The target is the sulfur carrier subunit of molybdopterin synthase from a Rhodospirillaceae bacterium, a small protein that delivers sulfur during molybdenum cofactor synthesis. The binding site spans several strands, their neighboring loops and part of a helix, mixing hydrophobic side chains with acidic ones and exposed backbone.

Target sequence: MIKPKVRVVLANSLSRQYTGGKTDFEIEATRVRDILKALQGMFPGIREHLEEETAVSIDGMIYDDAYLQEVTASAEVFFIPKLDAG

The starting design, an 85-residue minibinder: SNDPYSVEQARRLLAFLQRKYPENQREYREVKRQLEEGEDSGEEERAAKRKRLRDYRRSFRLKRKLMRKLREFLARKAAEAAARQ

A model of the two together, with the target as the first chain:
């Protein structure tokens, strides 16, 4: 099975800090951990922040511990600051 | 700016969550109905449905908090824009 391309969106605060402003990515992934690995490879330091300081929206479901959650083709995944932060 | 997201991102996410919320609620109610009214379902199937219901309930709690924060953010940004006129 071909790994699906998943659209990943980083909240602006994350993109300002780690990606130089890029907010939207397409990443081949079957789980959130694949997304974290890909982003860490491009932007050192981002994975720990995503794991500790963000919540994840996957097709309208919100998770605060999404590491092993599956993602599907054409899924839209938003990484956003944790709700109790700031 | 120290904003967690842009106005455009907040609008995009809020609209998406608003669209998905009633869909997720209907899915939750159907799983709950199946668990309560299903007969002769295996224990493994029932356990999986109970887990899905817990996941839905946690997600609804988190989603309500997020949607509230998004609305508050958008209201604040609108007030700031109006004050500049």
């Amino acid at each position: 099975m071909i790994k699906p391309k998943v659209r990943v969106v980083l909240a602006n605060s994350l993109s300002r800090q780690y990606t130089g402003g890029k907010t939207d990515f397409e990443i081949e992934a079957t789980r959130v951990r694949d997304i974290l690995k890909a982003l860490q490879g491009m932007f050192p330091g981002i994975r720990e922040h995503l794991e500790e300081e963000t919540a994840v929206s996957i097709d309208g479901m919100i998770y605060d511990d999404a590491y092993l959650q599956e993602v599907t083709a054409s899924a839209e995944v938003f990484f956003i600051p944790k709700l109790d932060a700031g | 700016s120290n904003d967690p997201y842009s106005v455009e991102q907040a609008r995009r996410l809020l609209a998406f969550l608003q669209r998905k919320y009633p869909e997720n609620q209907r899915e939750y109610r159907e799983v709950k109905r199946q668990l309560e009214e299903g007969e002769d379902s295996g224990e493994e199937e029932r356990a999986a449905k109970r887990k899905r219901l817990r996941d839905y309930r946690r997600s609804f709690r988190l989603k309500r908090k997020l949607m509230r924060k998004l609305r508050e953010f958008l209201a604040r940004k609108a007030a700031e824009a109006a004050a500049r006129q």

The binder meets this site with its N-terminal loop and two helices. All structures here come from a model, and the effects on binding are predicted from those interfaces, not measured. Each mutant is compared with the parent sequence, the best design up to that point, and replaces it only if predicted to bind better.

## Mutant 1: Gln9Ser and Leu13Met

Gln9Ser and Leu13Met, applied to the binder's first helix, are predicted to yield a far looser binder. In the parent sequence, Gln9 hydrogen bonds to the backbone of target Leu10 and Asn12, while Leu13 rests against target Phe78 and Ile80. The mutant cannot be placed reliably on the target. Serine may be too short to reach that backbone, but either replacement could be responsible.

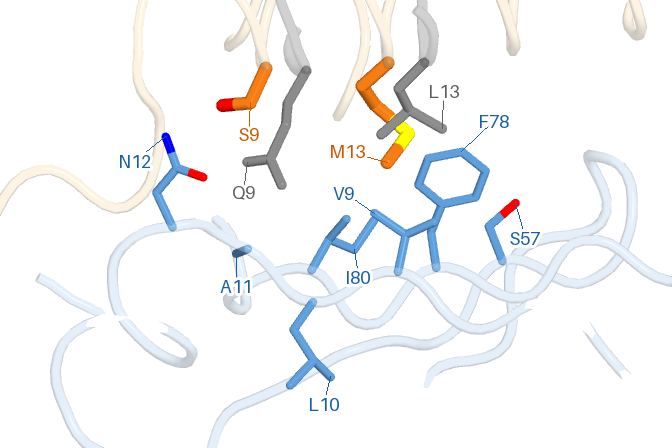
Gln9Ser and Leu13Met, with old side chains in gray, new ones in orange, and target residues including Leu10, Asn12, Phe78 and Ile80 in blue. In every panel, a dashed line is a polar contact in that particular model; the text follows the consensus of the predictions, so the two can differ.

## Mutant 2: Leu13Phe and Leu62Met

From what the model says, Leu13Phe with Leu62Met likely diminishes binding. The phenylalanine still touches target Phe78 and Ile80 and adds Ser57. On the second helix, Leu62 lies against target Ile62, Tyr63 and Leu83, whereas methionine keeps only Ile62. Thinner coverage of this hydrophobic patch may outweigh anything the ring adds.

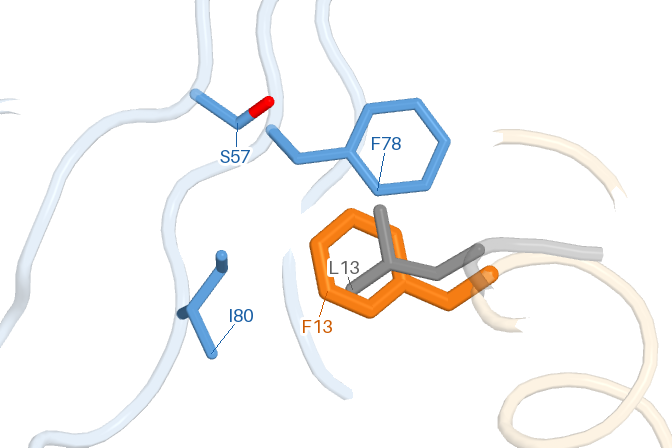
Leu13Phe beside target Ser57, Phe78 and Ile80.

## Mutant 3: Asp3Ala and Lys69Arg

When Asp3Ala and Lys69Arg are introduced, the modelled complex is weaker. In the binder's loop, alanine preserves the backbone hydrogen bond to target Arg16, and on the second helix, arginine touches target Leu83 as lysine does. Some contacts shift elsewhere, with binder Leu13 leaving target Ile80, but none clearly explains the decline.

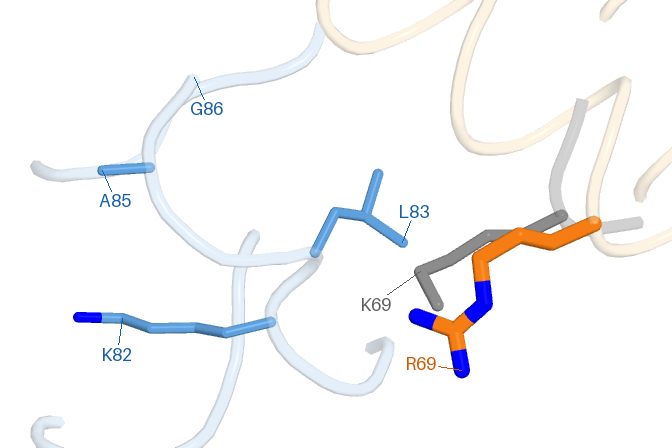
Lys69Arg near target Lys82, Leu83 and Ala85.

## Mutant 4: Lys69Tyr

Lys69Tyr alone yields a binder predicted to be equivalent to the parent sequence. The tyrosine gives up lysine's contact with target Leu83 and finds no lasting partner, which suggests that this contact contributes little. With nothing gained, the lysine stays.

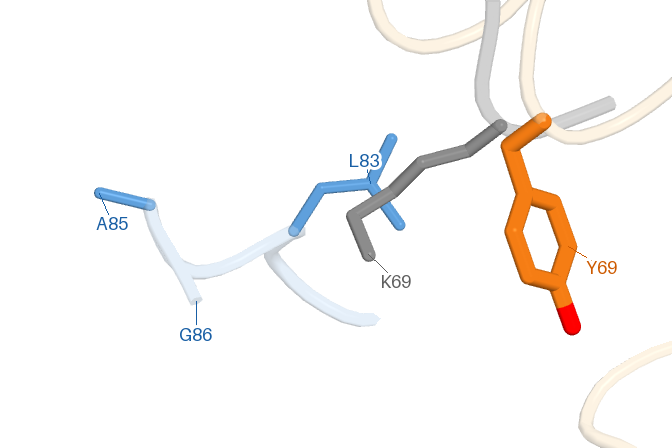
Lys69Tyr with target Leu83, Ala85 and Gly86.

## Mutant 5: Leu13Trp and Leu62Ile

According to the model, Leu13Trp with Leu62Ile likely reduces binding. Tryptophan spreads beyond target Phe78 and Ile80 to Ala11 and Pro81, but the binder's loop loses backbone hydrogen bonds to target Ser13 and Arg16. The new isoleucine also lets go of target Tyr63 and Leu83. The bulky ring may disturb the loop, and isoleucine, which branches closer to the backbone than leucine, may fit its patch less well.

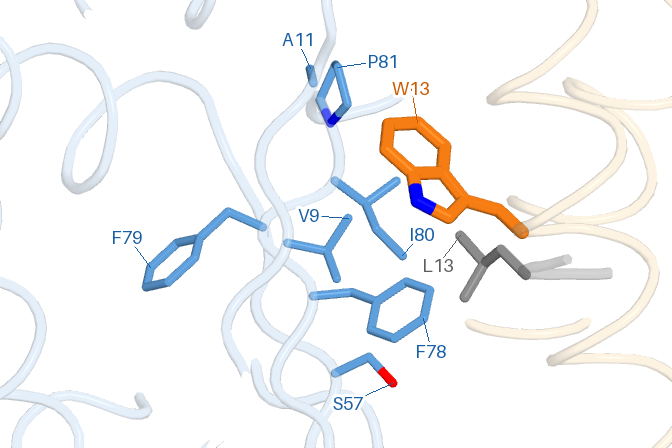
Leu13Trp among target Ala11, Phe78, Ile80 and Pro81.

## Mutant 6: Tyr56Glu and Leu62Arg

With Tyr56Glu and Leu62Arg in the second helix, the predicted complex is far weaker. Binder Tyr56 normally leans on target Met61, and Leu62 covers the patch around target Ile62. The model finds no dependable arrangement for the mutant. A plausible cause is that both replacements bring charge to hydrophobic surfaces, where shedding water is costly.

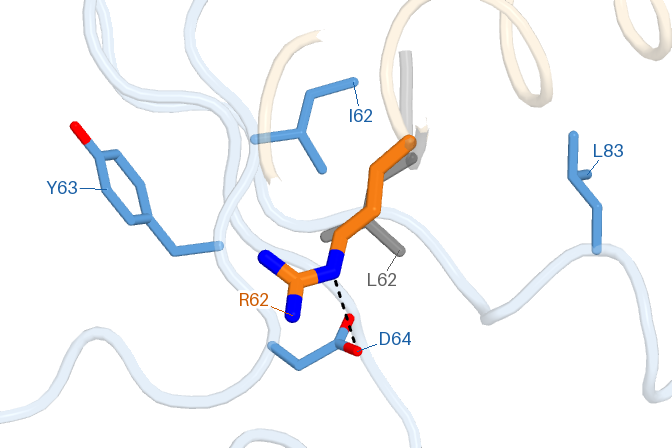
Leu62Arg with target Ile62, Tyr63, Asp64 and Leu83.

## Mutant 7: Leu62Ile and Leu66Phe

Leu62Ile and Leu66Phe, a turn apart on the second helix, are expected to yield a looser binder. Phenylalanine retains Leu66's contacts with target Ile80 and Leu83, while the binder's new isoleucine again misses target Tyr63 and Leu83. That recurring loss casts suspicion on binder position 62, though the pairing leaves the blame uncertain.

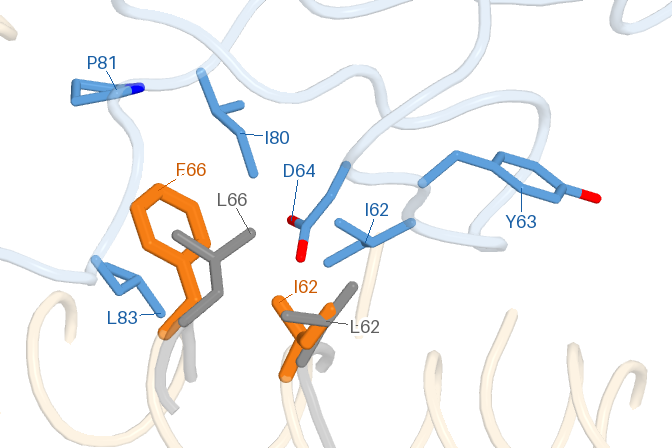
Leu62Ile and Leu66Phe facing target Ile62, Tyr63, Ile80 and Leu83.

## Mutant 8: Leu66Trp

The model indicates that Leu66Trp likely diminishes binding sharply. The original leucine sits against target Ile80 and Leu83, and with tryptophan there, no trustworthy bound structure emerges. Because this is a lone replacement, the effect belongs to binder position 66. The space there probably cannot accommodate so large a ring system.

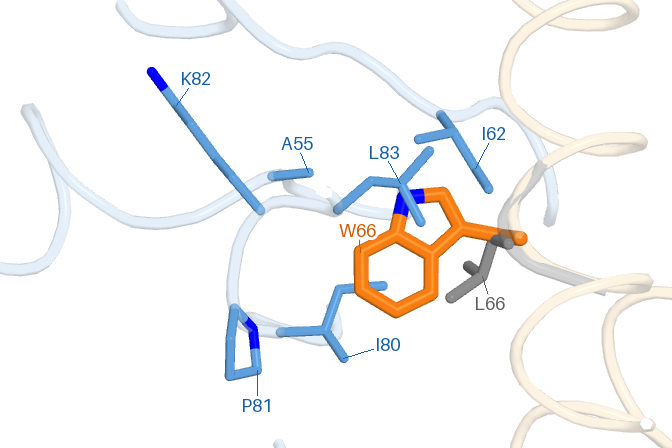
Leu66Trp near target Ile62, Ile80, Pro81 and Leu83.

## Mutant 9: Ser59Gln

When Ser59Gln enters the second helix, the computed complex is weaker. Serine touches target Met61 and hydrogen bonds to the backbone of target Ile62. Glutamine does the same and also presses against target Ile62 and Tyr63, but binder Lys63 loses its contact with target Ile62. The longer side chain may crowd a spot where serine already supplies the hydrogen bond.

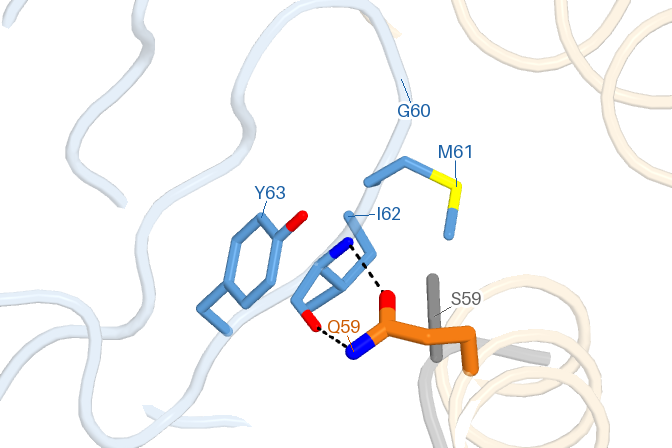
Ser59Gln alongside target Met61, Ile62 and Tyr63.

## Mutant 10: Arg12Lys and Asp55Ala

Arg12Lys and Asp55Ala together yield a looser binder in the prediction. On the first helix, Arg12 forms salt bridges with target Asp24 and Glu76 and lies against Phe78. Lysine, lacking arginine's broad, flat tip, keeps only Glu76 of these and remains near the positive charge of target Arg7. This seems the likelier cause, since Asp55 on the second helix merely grazes target Met61, a contact alanine drops.

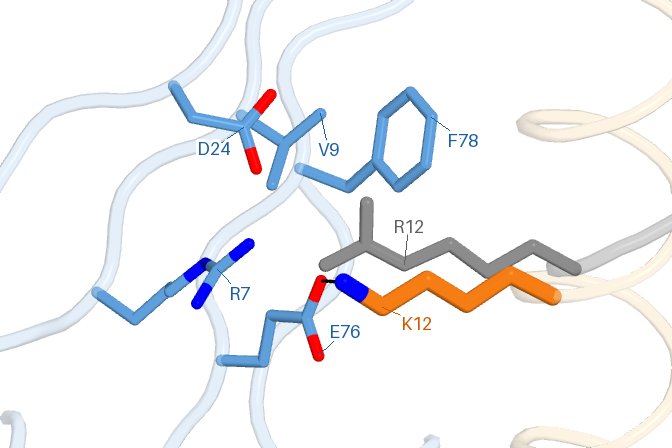
Arg12Lys with target Arg7, Asp24, Glu76 and Phe78.

## Mutant 11: Tyr5Phe

Going by the model, Tyr5Phe likely has no effect on binding. Tyr5, in the binder's loop, only brushes target Asn12. Without its hydroxyl, the ring settles against target Ala11 and Ile80, while binder Pro4 loses a hydrogen bond to target Ser13. Gain and loss may cancel, and the tyrosine is retained.

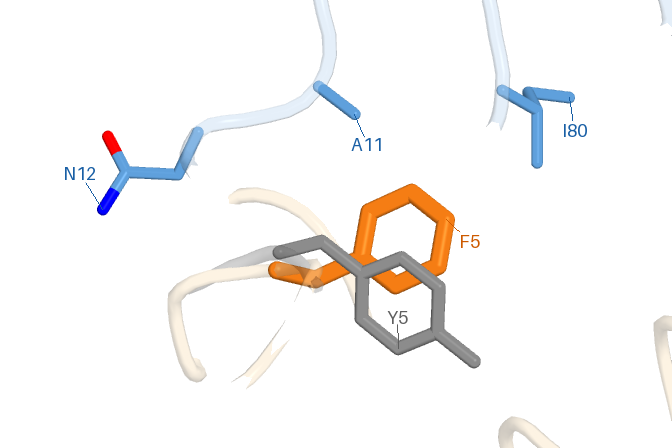
Tyr5Phe next to target Ala11, Asn12 and Ile80.

## Mutant 12: Gln9Leu and Ser59Val

Once Gln9Leu and Ser59Val are introduced, the predicted complex is much weaker. Both original side chains hydrogen bond to the target's backbone, Gln9 at target Leu10 and Asn12, and Ser59 at target Ile62. Leucine and valine side chains cannot make such bonds. That may be why the model cannot settle on a binding position, although the share of each replacement is unknown.

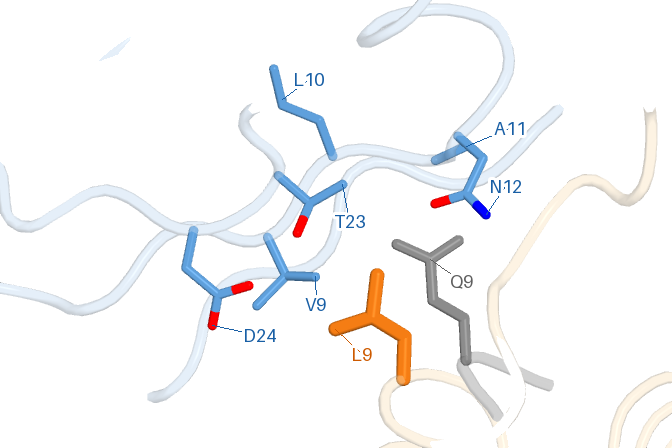
Gln9Leu near target Leu10, Ala11 and Asn12.

## Mutant 13: Lys63Gln

Lys63Gln, applied to the second helix, is predicted to yield a tighter binder. Glutamine preserves lysine's hydrogen bond to the backbone of target Gly60 and its contact with target Ile62, and it nestles against Gly60 as well. Elsewhere, binder Tyr5 gains target Ala11, Ile80 and Pro81, while binder Leu13 leaves Ile80. A neutral amide may be cheaper than a charge to hold beside this hydrophobic surface. The mutant becomes the parent sequence.

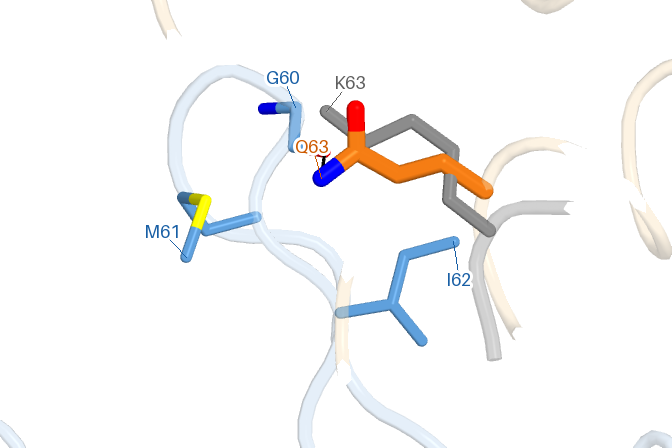
Lys63Gln beside target Gly60, Met61 and Ile62.

## Mutant 14: Ser1Asp and Tyr56Leu

From what the model says, Ser1Asp with Tyr56Leu likely leaves binding unchanged. The binder's first residue bonds to target Arg16 through its backbone, which aspartate can do equally, and leucine takes over tyrosine's hydrophobic contact with target Met61. Binder Gln63 loses its close fit against target Gly60 at no evident cost, so that fit alone probably does not explain glutamine's advantage. Neither replacement is kept.

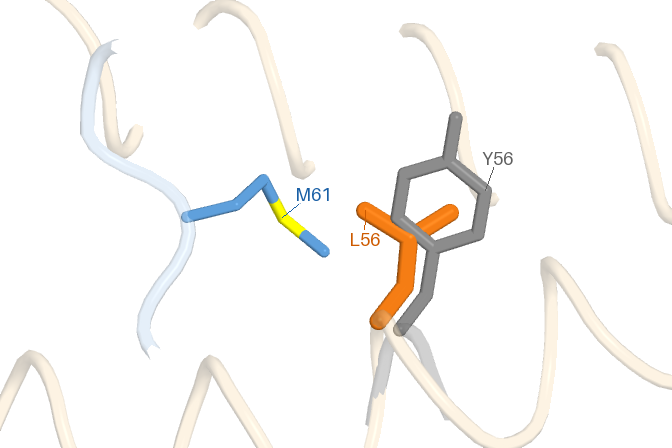
Tyr56Leu with target Met61.

## Mutant 15: Phe16His

When Phe16His is introduced in the first helix, the modelled complex is about as tight as before. In the current parent sequence, Phe16 touches target Asp59 and Glu76. Histidine touches target Asp59 and Phe78 and hydrogen bonds to the backbone of Gly60. The new bond may only repay the cost of taking a polar ring out of water. Phenylalanine stays.

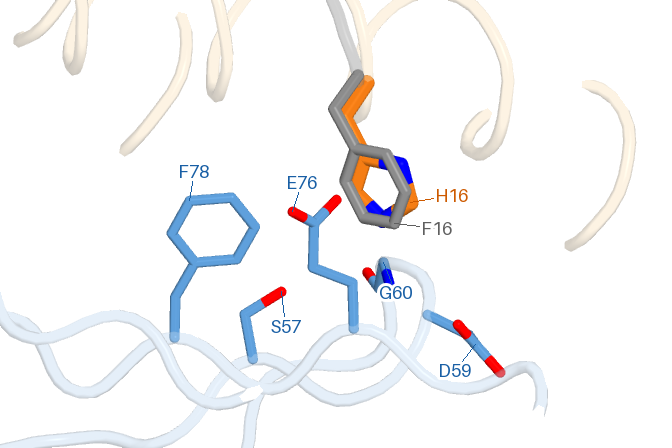
Phe16His among target Asp59, Gly60, Glu76 and Phe78.

## Mutant 16: Arg12Tyr and Asn24Tyr

Arg12Tyr and Asn24Tyr, both on the first helix, yield a binder computed to be tighter. Tyr12 gives up arginine's salt bridges and its contact with target Phe78, and instead lies against target Glu76 and hydrogen bonds to it. Where binder Asn24 touches only target Met61, Tyr24 covers Gly60 too and bonds to the backbone of target Asp59. Binder Lys65 also gains a hydrogen bond to the backbone of target Asp84.

Tyrosine's ring and hydroxyl may suit these partly polar surfaces, but neither replacement can be credited alone. Both join Gln63 in the parent sequence.

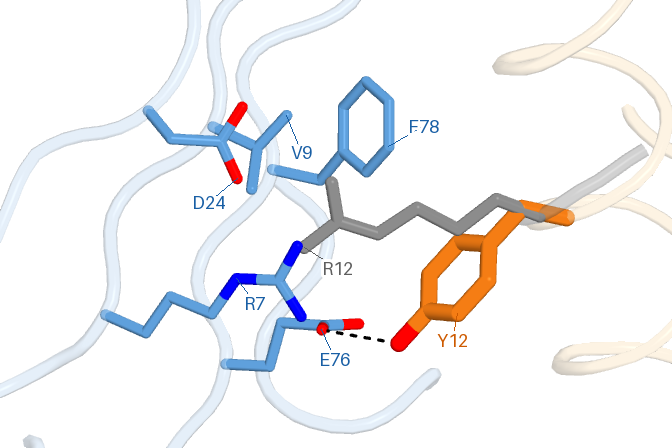
Arg12Tyr near target Arg7, Asp24, Glu76 and Phe78.

## Mutant 17: Gln63His

The model suggests that Gln63His likely diminishes binding. Histidine keeps the hydrogen bond to target Gly60 and the contact with target Ile62, so the local contacts offer no explanation. Among other shifts, binder Tyr5 loses target Ala11 and Ile80, and binder Lys65 loses its bond to target Asp84. The rigid ring may slightly alter how the binder sits.

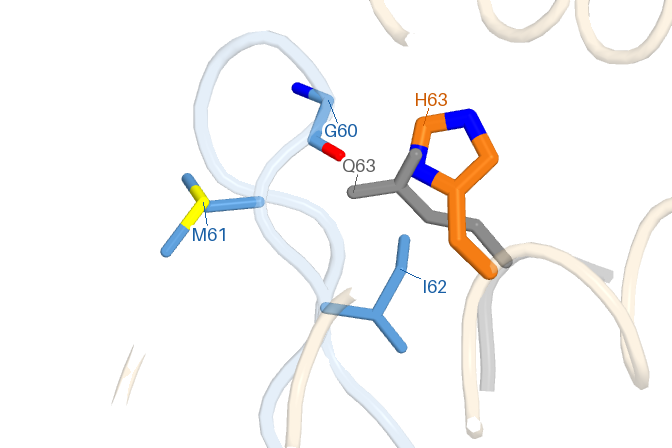
Gln63His with target Gly60, Met61 and Ile62.

## Mutant 18: Tyr5Phe and Gln9Arg

With Tyr5Phe and Gln9Arg in place, the predicted complex is weaker. Phenylalanine matches tyrosine's contacts with target Ala11, Ile80 and Pro81. Arginine abandons glutamine's bonds to the backbone of target Leu10 and Asn12 for a hydrogen bond to target Thr23 and a salt bridge with Asp24, close to the target's positive Arg7. The binder's loop also loses backbone bonds to target Ser13 and Arg16, which may account for the decline.

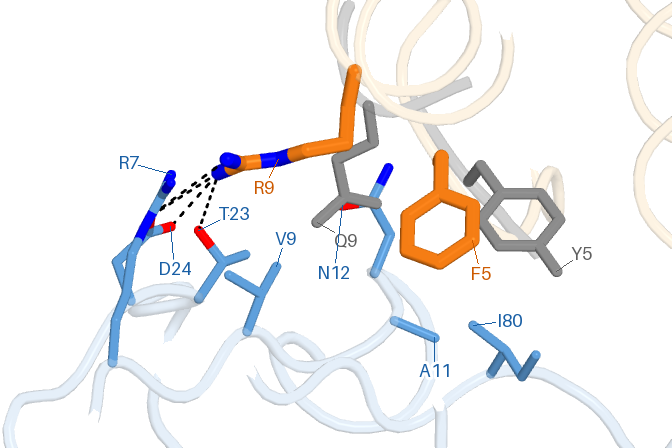
Gln9Arg and Tyr5Phe with target Arg7, Ala11, Asn12, Thr23, Asp24 and Ile80.

## Mutant 19: Gln9Arg and Arg61Leu

Gln9Arg and Arg61Leu are predicted to yield a binder on a par with the parent sequence. Arg9 again reaches target Thr23 and Asp24, while position 61 on the binder's second helix makes no consistent target contact with either side chain. This time the loop keeps its bonds, and binder Ser6 adds one to target Asn12. Arginine therefore seems tolerable in some settings, perhaps when the loop stays seated. Neither replacement is carried forward.

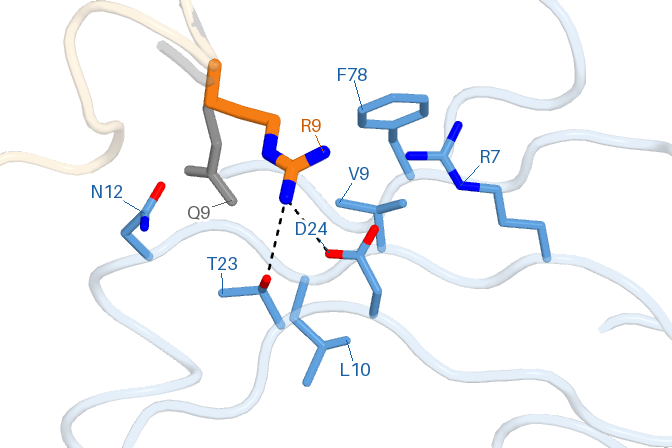
Gln9Arg beside target Arg7, Val9, Thr23 and Asp24.

## What this target wants from a binder

The best design is mutant 16, which carries Arg12Tyr, Asn24Tyr and Lys63Gln. It is predicted to bind far better than the starting design, and the model is confident in its interface.

Final sequence: SNDPYSVEQARYLLAFLQRKYPEYQREYREVKRQLEEGEDSGEEERAAKRKRLRDYRRSFRLQRKLMRKLREFLARKAAEAAARQ

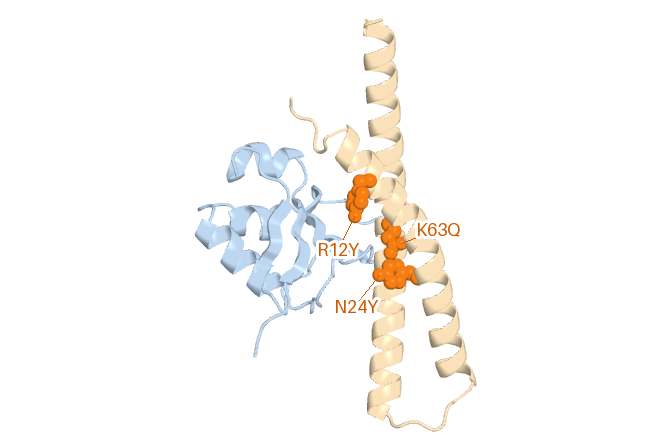
The whole final complex, with the target in pale blue, the binder in pale orange and the side chains that differ from the start as orange spheres.

The predictions favor side chains that hydrogen bond to the target's exposed backbone. Along the target's stretch from Asp59 to Ile62, that means binder Tyr24, a small serine at 59, and glutamine rather than lysine or histidine at 63. Tyr24's benefit is seen only together with binder Tyr12, which bonds to target Glu76. Binder position 9 appears to need a long polar side chain, with glutamine a safer choice than arginine.

They also favor moderately sized hydrophobic residues over the target's Ile62, Phe78, Ile80 and Leu83. No mutant that replaces binder Leu13, Leu62 or Leu66 matches its parent, although only position 66 is changed alone. Binder positions 1, 5, 16 and 56 look more forgiving, as does 69 with tyrosine.

The changes to avoid, on these predictions, are tryptophan at binder position 66, charge against the hydrophobic patch at 56 and 62, and nonpolar residues at 9 and 59 together. A larger side chain that touches more of the target can still lower predicted binding, so the contacts lost elsewhere deserve as much attention as the ones gained.